Interviewer: Which surface of the target does this antibody Fv cover? The target is bacterial RsxB, a subunit of an electron transport complex.

The target sequence is: MSRKNKGKNKVTVYPDWCKGCGICVEFCPGKVLGLSLEGKAVVEREEDCIRCGFCELHCPDFAIVVSDKEPMENGLSEKDAETAPPKKKAGKGA

The starting heavy and light chains, each numbered sequentially, are: VH: QVQLQQSGPRLVRPSQTLSLTCAISGDSVNKIFSIWSWIRQSPSRGLEWLGRTLYFYYWSNKYAVSVESRITVNPDTSRNQFTLQLNSVTPEDTALYYCARRHSDYSSGEYFDYWGQGTLVTVSS VL: QSALTQPASVSGSPGQSITISCTGTSSDVRGLKYVHWYQQHPDKAPKVLLYEVSKRASGVSSRFSGSKSGNTASLTISGLQAEDQADYHCQSRGRNNNLVFGGGTKLTVL

This is the structural model for those sequences.
């Protein structure tokens, strides 16, 4: 539940499952979720997700999944540097 | 078993602040999944949700648009209660006021499951 | 003003079935999937009857049923009994995630 989890999460809402109870929006600590014009959950601030688990556990429609974000081509999320020492990636931040 | 006990004055003069307290037993005002609300009821408008407070990482408040410029809902963990303050009241604020809980868990019962006994507040000069 | 419209009153005789409607506007209460119904006897707080359109709360008789079509949710009471005489309220959410109650329906058992 620390800020160390920010930027590492992909938040996916399945709108066909979501029936608009709004509870995930009410509780989201990072204000990641909002309501669309159709009254369904939508992702508004994915980068602020702290992976608290609330929306996945408490969605009565099972319409929300939080997974690991795919590594960006130019990013070093999850410390990819330890998997293989690419030749000249010294000096890239992580 | 959760119980909600209301207290506060029943007569308020116009332009003053209406103040009510809801004391909680059997739960905690800062319990993660519990949502603490104020609702009022009048013959002309029926049941009207006014606002709520909840705690998850921090205190989060949300209010009905119709009163949001005048309302404050304050939790008090040391006394295990929450209060309603409604400023600048008029006779249109005369109503039966309830505190109530919603609870969110795996069972997804997001209805108001526990209510206080109600406090009829009259706003009159 | 409520974004959920209910008839002000309905009546029926013992043994009959009655239906109470709750109609939302398309802009404020779209997707009435999470409509709850409350029963309120005189001088008492409301008590949940149905939640999520059609699910009965614990201890609620199967004489109470709920349904939804488009922007209208319905509460049906079959086998009407004298103790069913009460006010009935629907509740859902508005577009801004605020909670909204219907205006309420007084049921009279004749």
């Amino acid at each position: 539940m620390s800020r160390k989890n920010k930027g590492k999460n992909k938040v996916t809402v399945y709108p066909d499952w979501c029936k608009g109870c709004g509870i995930c929006v009410e509780f989201c600590p990072g204000k990641v979720l909002g309501l669309s014009l159709e009254g369904k959950a939508v992702v508004e601030r994915e980068e602020d997700c702290i992976r608290c688990g609330f929306c996945e556990l408490h969605c009565p429609d099972f319409a929300i999944v939080v997974s690991d974000k795919e590594p960006m081509e130019n990013g070093l999320s999850e410390k990819d540097a330890e998997t293989a020492p690419p030749k000249k990636k010294a000096g890239k931040g992580a | 078993q959760v119980q909600l006990q209301q207290s506060g004055p029943r007569l308020v003069r116009p332009s003053q602040t209406l103040s009510l307290t809801c004391a909680i037993s059997g739960d905690s005002v800062n319990k993660i999944f519990s949502i603490w609300s104020w609702i009022r009821q009048s013959p002309s408008r029926g049941l009207e949700w006014l606002g709520r407070t909840l705690y998850f990482y921090y205190w989060s408040n949300k209010y009905a648009v119709s009163v949001e410029s005048r309302i404050t809902v304050n939790p008090d963990t040391s006394r295990n209660q929450f209060t309603l303050q409604l400023n600048s009241v008029t006779p249109e604020d005369t109503a039966l006021y309830y505190c109530a809980r919603r609870h969110s868990d795996y069972s997804s019962g997001e209805y108001f499951d526990y209510w206080g006994q109600g406090t009829l507040v009259t706003v009159s000069s | 003003q409520s974004a959920l419209t209910q008839p002000a009153s309905v009546s029926g005789s013992p043994g009959q079935s009655i239906t109470i409607s709750c109609t939302g506007t398309s802009s404020d209460v779209r997707g009435l999937k999470y409509v709850h119904w409350y029963q309120q006897h005189p001088d008492k707080a409301p008590k949940v009857l149905l939640y999520e359109v059609s699910k009965r709360a614990s201890g609620v008789s199967s004489r109470f049923s709920g349904s939804k079509s488009g922007n209208t949710a319905s509460l049906t009471i079959s086998g009407l009994q004298a103790e069913d005489q009460a006010d009935y309220h629907c509740q859902s959410r508005g577009r801004n995630n605020n909670l909204v109650f219907g205006g309420g329906t007084k049921l009279t058992v004749l």

Designer: It covers a largely nonpolar patch of helices and loops, including target I23, F27, P29, I50, C52 and F54, along with the charged K19 and E26. Every structure and binding outcome here is a computed prediction, not a measurement.

Interviewer: The first trial is light K33E. What does it do?

Designer: The original lysine, in CDR-L1, rests against target K19, putting like charges close together. The substitution is predicted to strengthen binding and becomes the current lead. Glutamate still touches K19, and light R30 gains a hydrogen bond to the target L37 backbone. Relief of charge repulsion is the likely benefit.

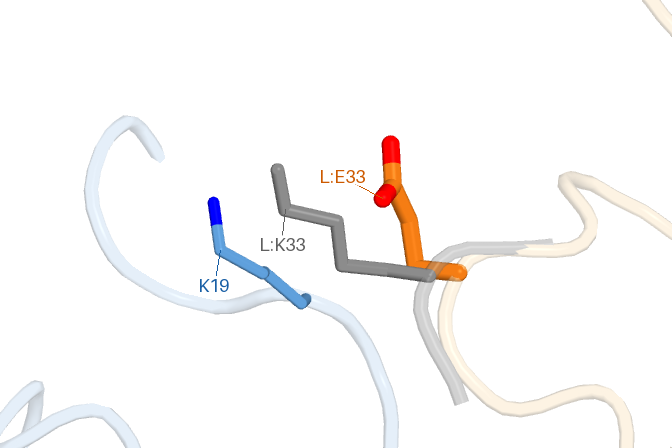
Light K33E beside target K19, with the old side chain gray, the new one orange and the target blue. These views use one predicted model apiece and draw its polar contacts as dashes; a bond that most other predictions lack is treated as absent in the text.

Interviewer: What about heavy Y58N?

Designer: This CDR-H2 tyrosine lies against target P29 and hydrogen-bonds to its backbone. The change is predicted to be neutral, so the current lead stays. Asparagine makes no lasting contact, and the light R30 hydrogen bond disappears too, suggesting that these interactions contribute little.

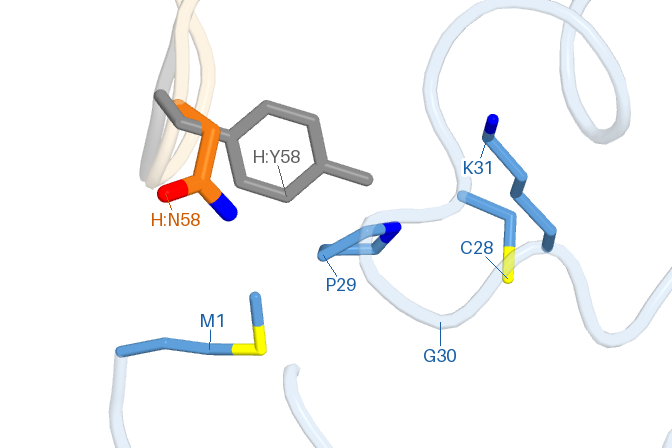
Heavy Y58N with target C28, P29, G30 and K31.

Interviewer: How does heavy F56I fare?

Designer: That CDR-H2 ring sits among target F27, P29, C52 and F54. The variant is far less likely to bind, by the model, and is set aside. No reliable bound arrangement emerges, so I can only infer that a smaller, branched side chain cannot replace the broad ring.

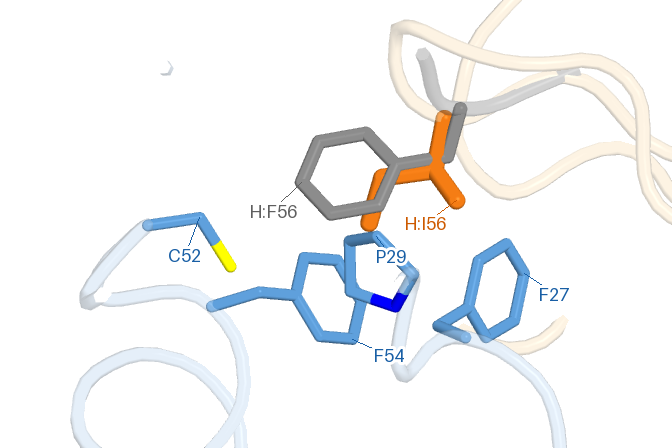
Heavy F56I with target F27, P29, C52 and F54.

Interviewer: And light R30I, in CDR-L1?

Designer: The arginine touches target L37 and E38 and hydrogen-bonds to the L37 backbone. Predicted binding is about the same, so arginine stays. Isoleucine meets target G39 instead, and that hydrogen bond again looks dispensable.

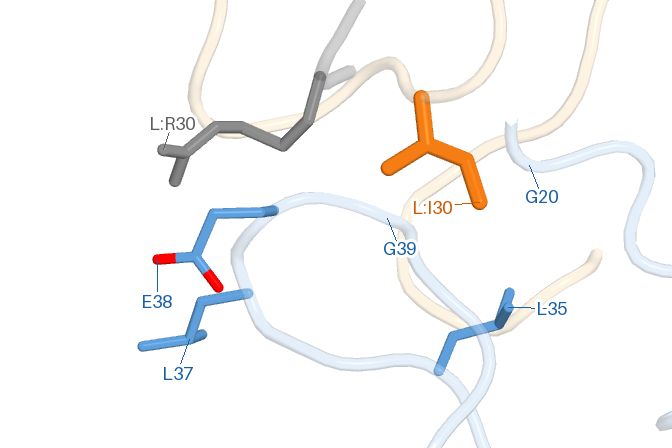
Light R30I with target L37, E38 and G39.

Interviewer: What happens with heavy I35H?

Designer: The CDR-H1 isoleucine leans on target F27. The calculation disfavors histidine, and it is not kept. It finds no stable contact, and the antibody adopts a different pose. A nonpolar side chain probably suits F27 better than this polar ring does.

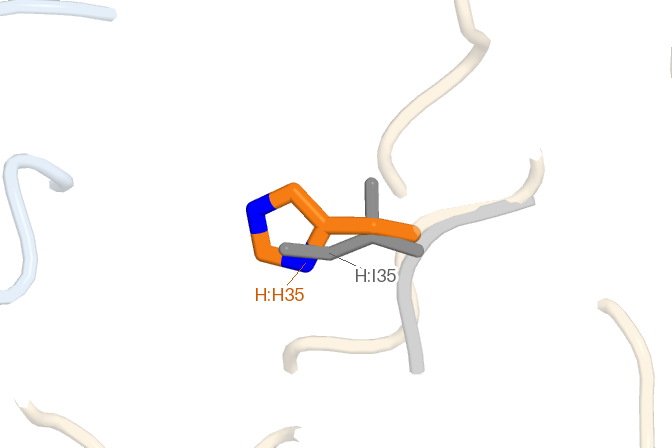
Heavy I35H, with the old binder laid onto the new pose.

Interviewer: In the same loop, what about heavy F33Q?

Designer: The phenylalanine contacts target F54 and H58. The variant is an equally good predicted binder, leaving the current lead in place. Glutamine retains H58 but loses F54, so reaching F54 from here seems optional.

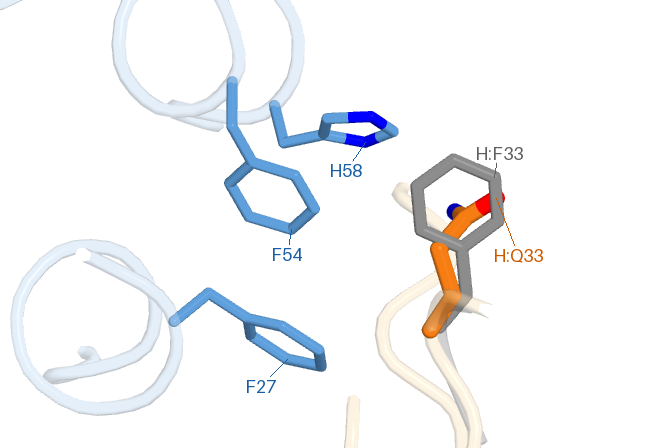
Heavy F33Q with target F27, F54 and H58.

Interviewer: What does heavy E110V do in CDR-H3?

Designer: The glutamate lies against target I23. This substitution is predicted to be beneficial and joins the current lead. Valine touches the same residue, so the gain plausibly comes from giving a hydrophobic side chain a hydrophobic neighbor and no longer shielding a charge from water.

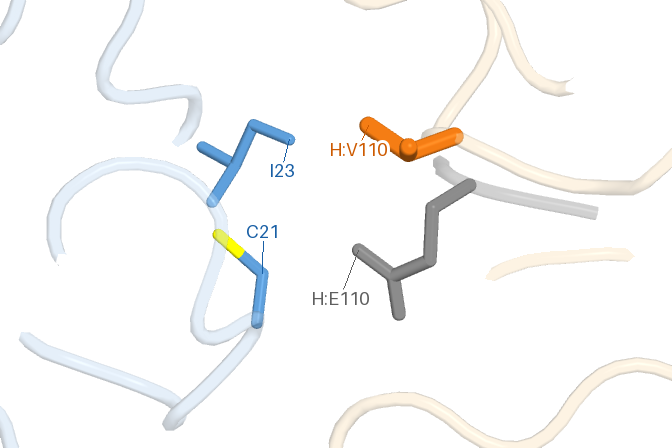
Heavy E110V with target C21 and I23.

Interviewer: And heavy I32D?

Designer: This CDR-H1 isoleucine has no consistent contact with the target. Aspartate is favored by the calculation and is carried forward. It has no consistent contact either, but heavy S104 trades its contact with target F27 for a hydrogen bond to target H58. The effect may be indirect, since the contacts at the substituted position do not explain it.

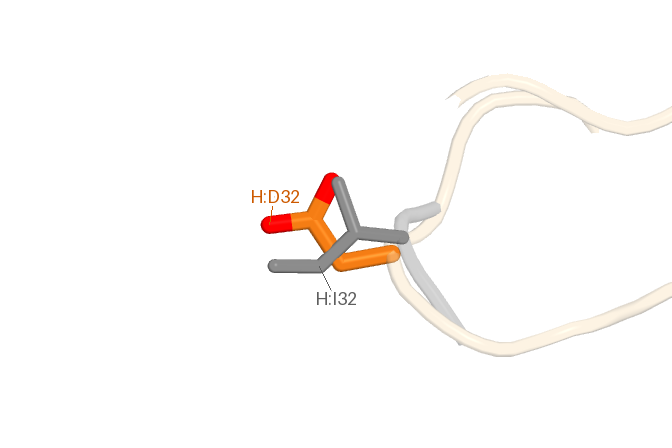
Heavy I32D, with the old binder superimposed on the new pose.

Interviewer: What about changing that serine, with heavy S104F?

Designer: In the current lead, this CDR-H3 serine hydrogen-bonds to target H58. Phenylalanine is predicted to weaken binding, so serine stays. The ring reaches target I23, F27, F54 and H58 but cannot make the hydrogen bond. Wider contact apparently fails to repay that loss, or the bulk crowds the site.

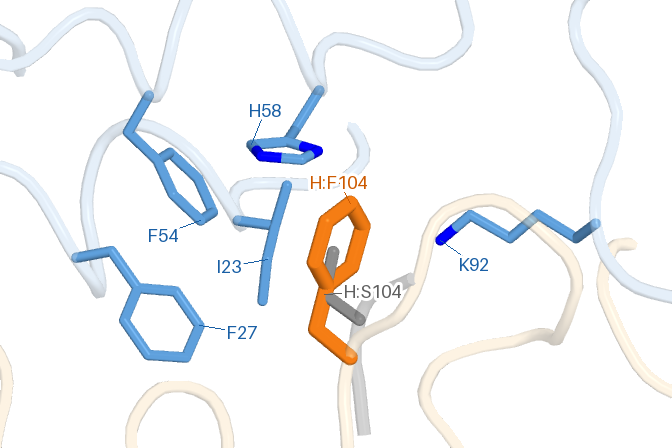
Heavy S104F with target I23, F27, F54 and H58.

Interviewer: How does heavy F56V compare with the current lead?

Designer: It replaces the ring nestled against target F27, P29, C52 and F54. The result is a far poorer predicted binder and is dropped. Valine keeps F27 and P29 but misses C52 and F54, and heavy S104 loses its hydrogen bond. Valine seems too short to span the patch.

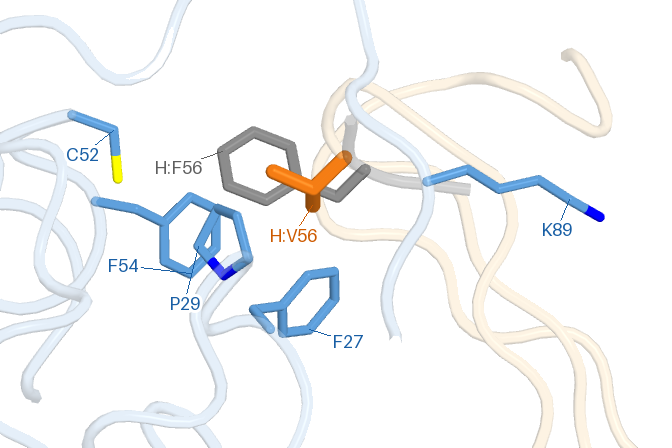
Heavy F56V with target F27, P29, C52 and F54.

Interviewer: What comes of heavy N61Y?

Designer: This CDR-H2 asparagine has no regular partner on the target. The calculation is indifferent to the change, and the current lead stands. Tyrosine finds no steady partner either, so its extra surface presumably goes unused.

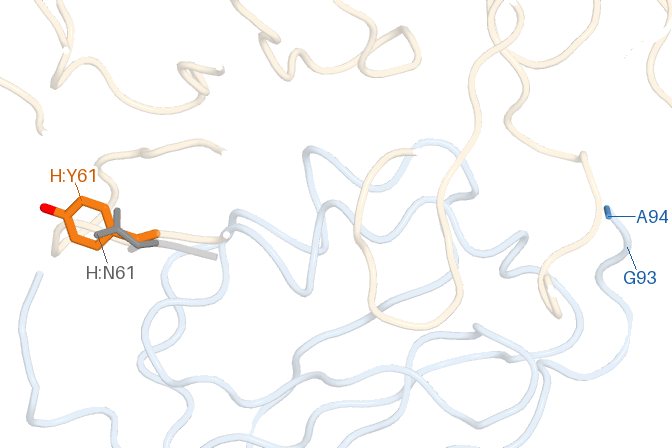
Heavy N61Y with target G93 and A94.

Interviewer: And heavy S34T?

Designer: The CDR-H1 serine only grazes target F27. By the model, the variant is about as likely to bind, and it is not adopted. Threonine brushes F27 just as lightly, so the added methyl group appears to offer little.

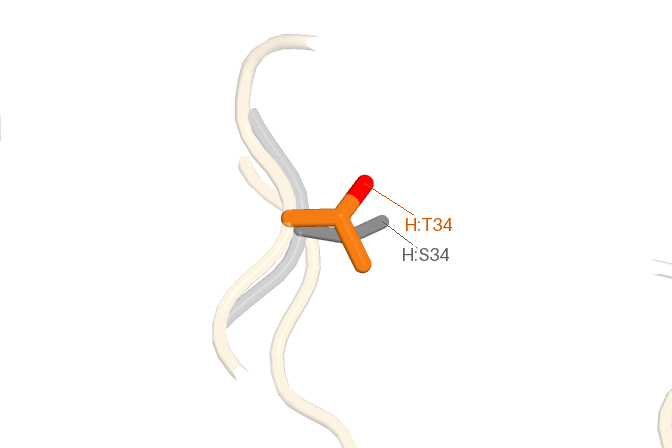
Close-up of heavy S34T.

Interviewer: What is the prediction for heavy F56E?

Designer: Again the starting point is the ring contacting target F27, P29, C52 and F54. Glutamate is strongly disfavored by the calculation, so phenylalanine remains. The pose is too uncertain to assign contacts, but burying a charge in this nonpolar patch would probably be costly.

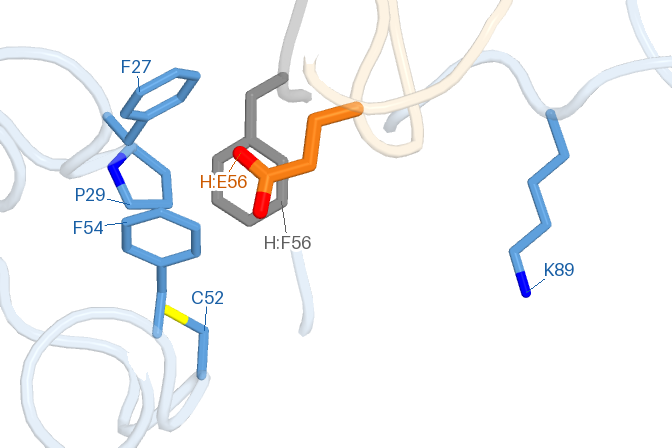
Heavy F56E with target F27, P29, C52 and F54.

Interviewer: How about heavy W59N?

Designer: This CDR-H2 tryptophan makes no persistent target contact. The substitution is predicted to be severely deleterious and is discarded. The model settles on no dependable pose, and direct contacts do not explain why. The tryptophan may support the loop that presents heavy F56 and Y57.

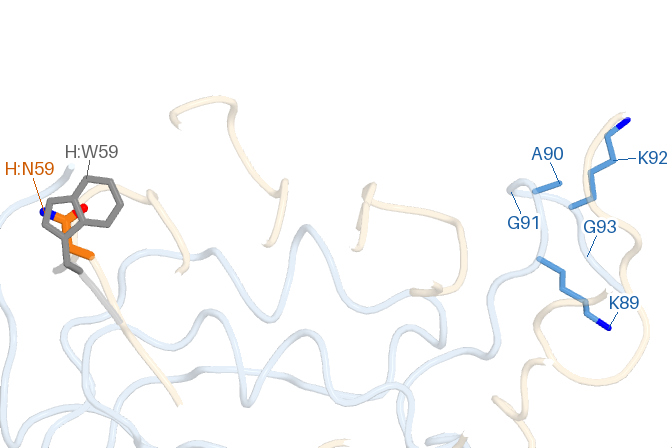
Heavy W59N with target K89 through G93.

Interviewer: What does heavy Y57E do?

Designer: The tyrosine, also in CDR-H2, covers target P29, I50 and C52. Glutamate is predicted to weaken binding greatly, and the current lead is unchanged. It keeps P29 and I50 but loses C52, while heavy S104 picks up target F27. A flexible, charged side chain is probably a poor substitute for a ring on this hydrophobic surface.

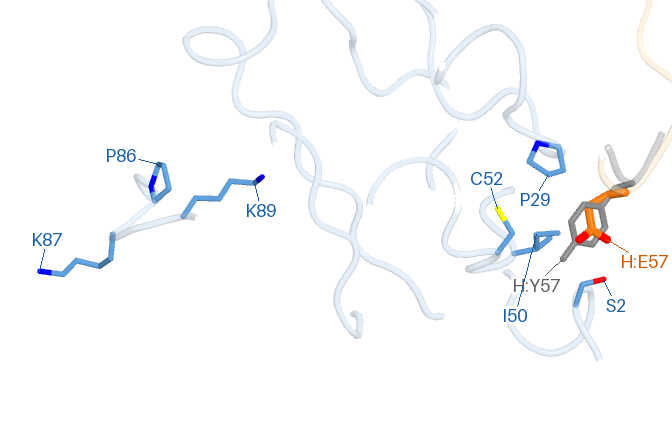
Heavy Y57E with target P29, I50 and C52.

Interviewer: And heavy Y57D?

Designer: This replaces the same tyrosine over target P29, I50 and C52. By the model, the variant is much less likely to bind, so tyrosine stays. Aspartate scarcely reaches I50, and the pose shifts. Heavy I35 now meets target E26, and heavy R52 and Y58 hydrogen-bond to the backbones of target E26 and G30, respectively. However, heavy F33 loses target H58, and heavy F56 loses target F27. The new interactions apparently cannot offset the lost aromatic packing.

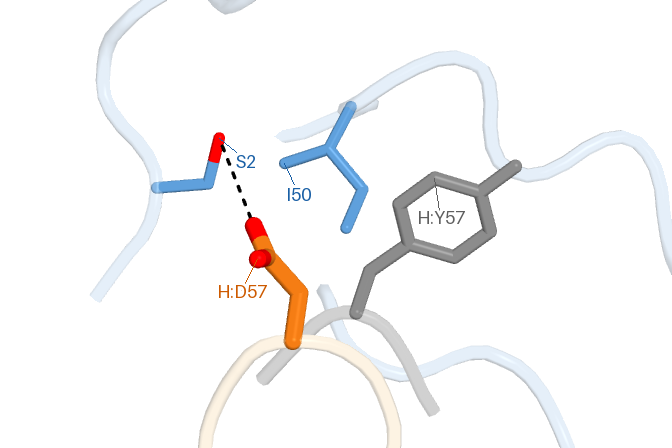
Heavy Y57D with target S2 and I50, the old binder laid onto the new pose.

Interviewer: What happens with light E33I?

Designer: The glutamate introduced earlier rests against target K19. Isoleucine is predicted to be neutral, so glutamate is retained. The new side chain touches target K19 and G20. Since an uncharged residue does about as well, the earlier gain probably comes from removing lysine, with no need for a negative charge.

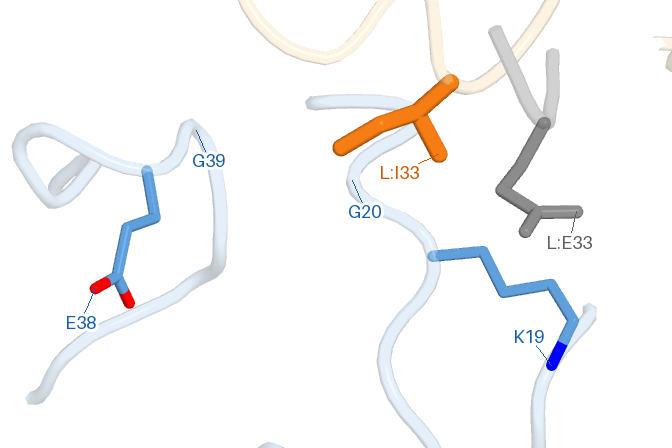
Light E33I with target K19 and G20.

Interviewer: Which design is best overall?

Designer: The one carrying light K33E + heavy E110V + heavy I32D. It is a far better predicted binder than the start, although confidence in its modeled interface is moderate.

Its sequences are: VH: QVQLQQSGPRLVRPSQTLSLTCAISGDSVNKDFSIWSWIRQSPSRGLEWLGRTLYFYYWSNKYAVSVESRITVNPDTSRNQFTLQLNSVTPEDTALYYCARRHSDYSSGVYFDYWGQGTLVTVSS VL: QSALTQPASVSGSPGQSITISCTGTSSDVRGLEYVHWYQQHPDKAPKVLLYEVSKRASGVSSRFSGSKSGNTASLTISGLQAEDQADYHCQSRGRNNNLVFGGGTKLTVL

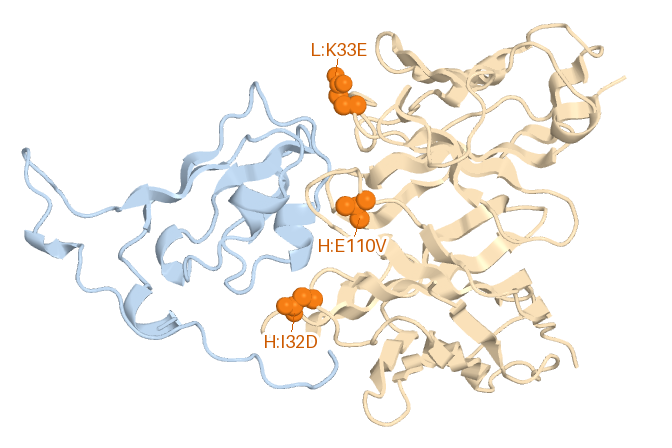
The whole final complex, with the target pale blue, the binder pale orange and the side chains that differ from the start as orange spheres.

Interviewer: So what does this target want from a binder?

Designer: The predictions favor aromatic rings at heavy 56 and 57, covering target F27, P29, I50, C52 and F54, with heavy W59 retained as possible support. They favor nonpolar side chains at heavy 35 and 110, facing target F27 and I23. They also prefer a small hydrogen-bonding residue at heavy 104 beside target H58 and, for unclear reasons, aspartate over isoleucine at heavy 32.

In the final model, heavy R52 and R102 form salt bridges with target E26, light Y34 hydrogen-bonds to target D61, and light R93 and N97 hold the target backbone around G20 to G22. No trial tests those positions.

The calculations argue against shrinking or charging heavy 56, putting an acid at heavy 57, placing histidine at heavy 35 or a bulky ring at heavy 104, and leaving a positive charge at light 33 next to target K19.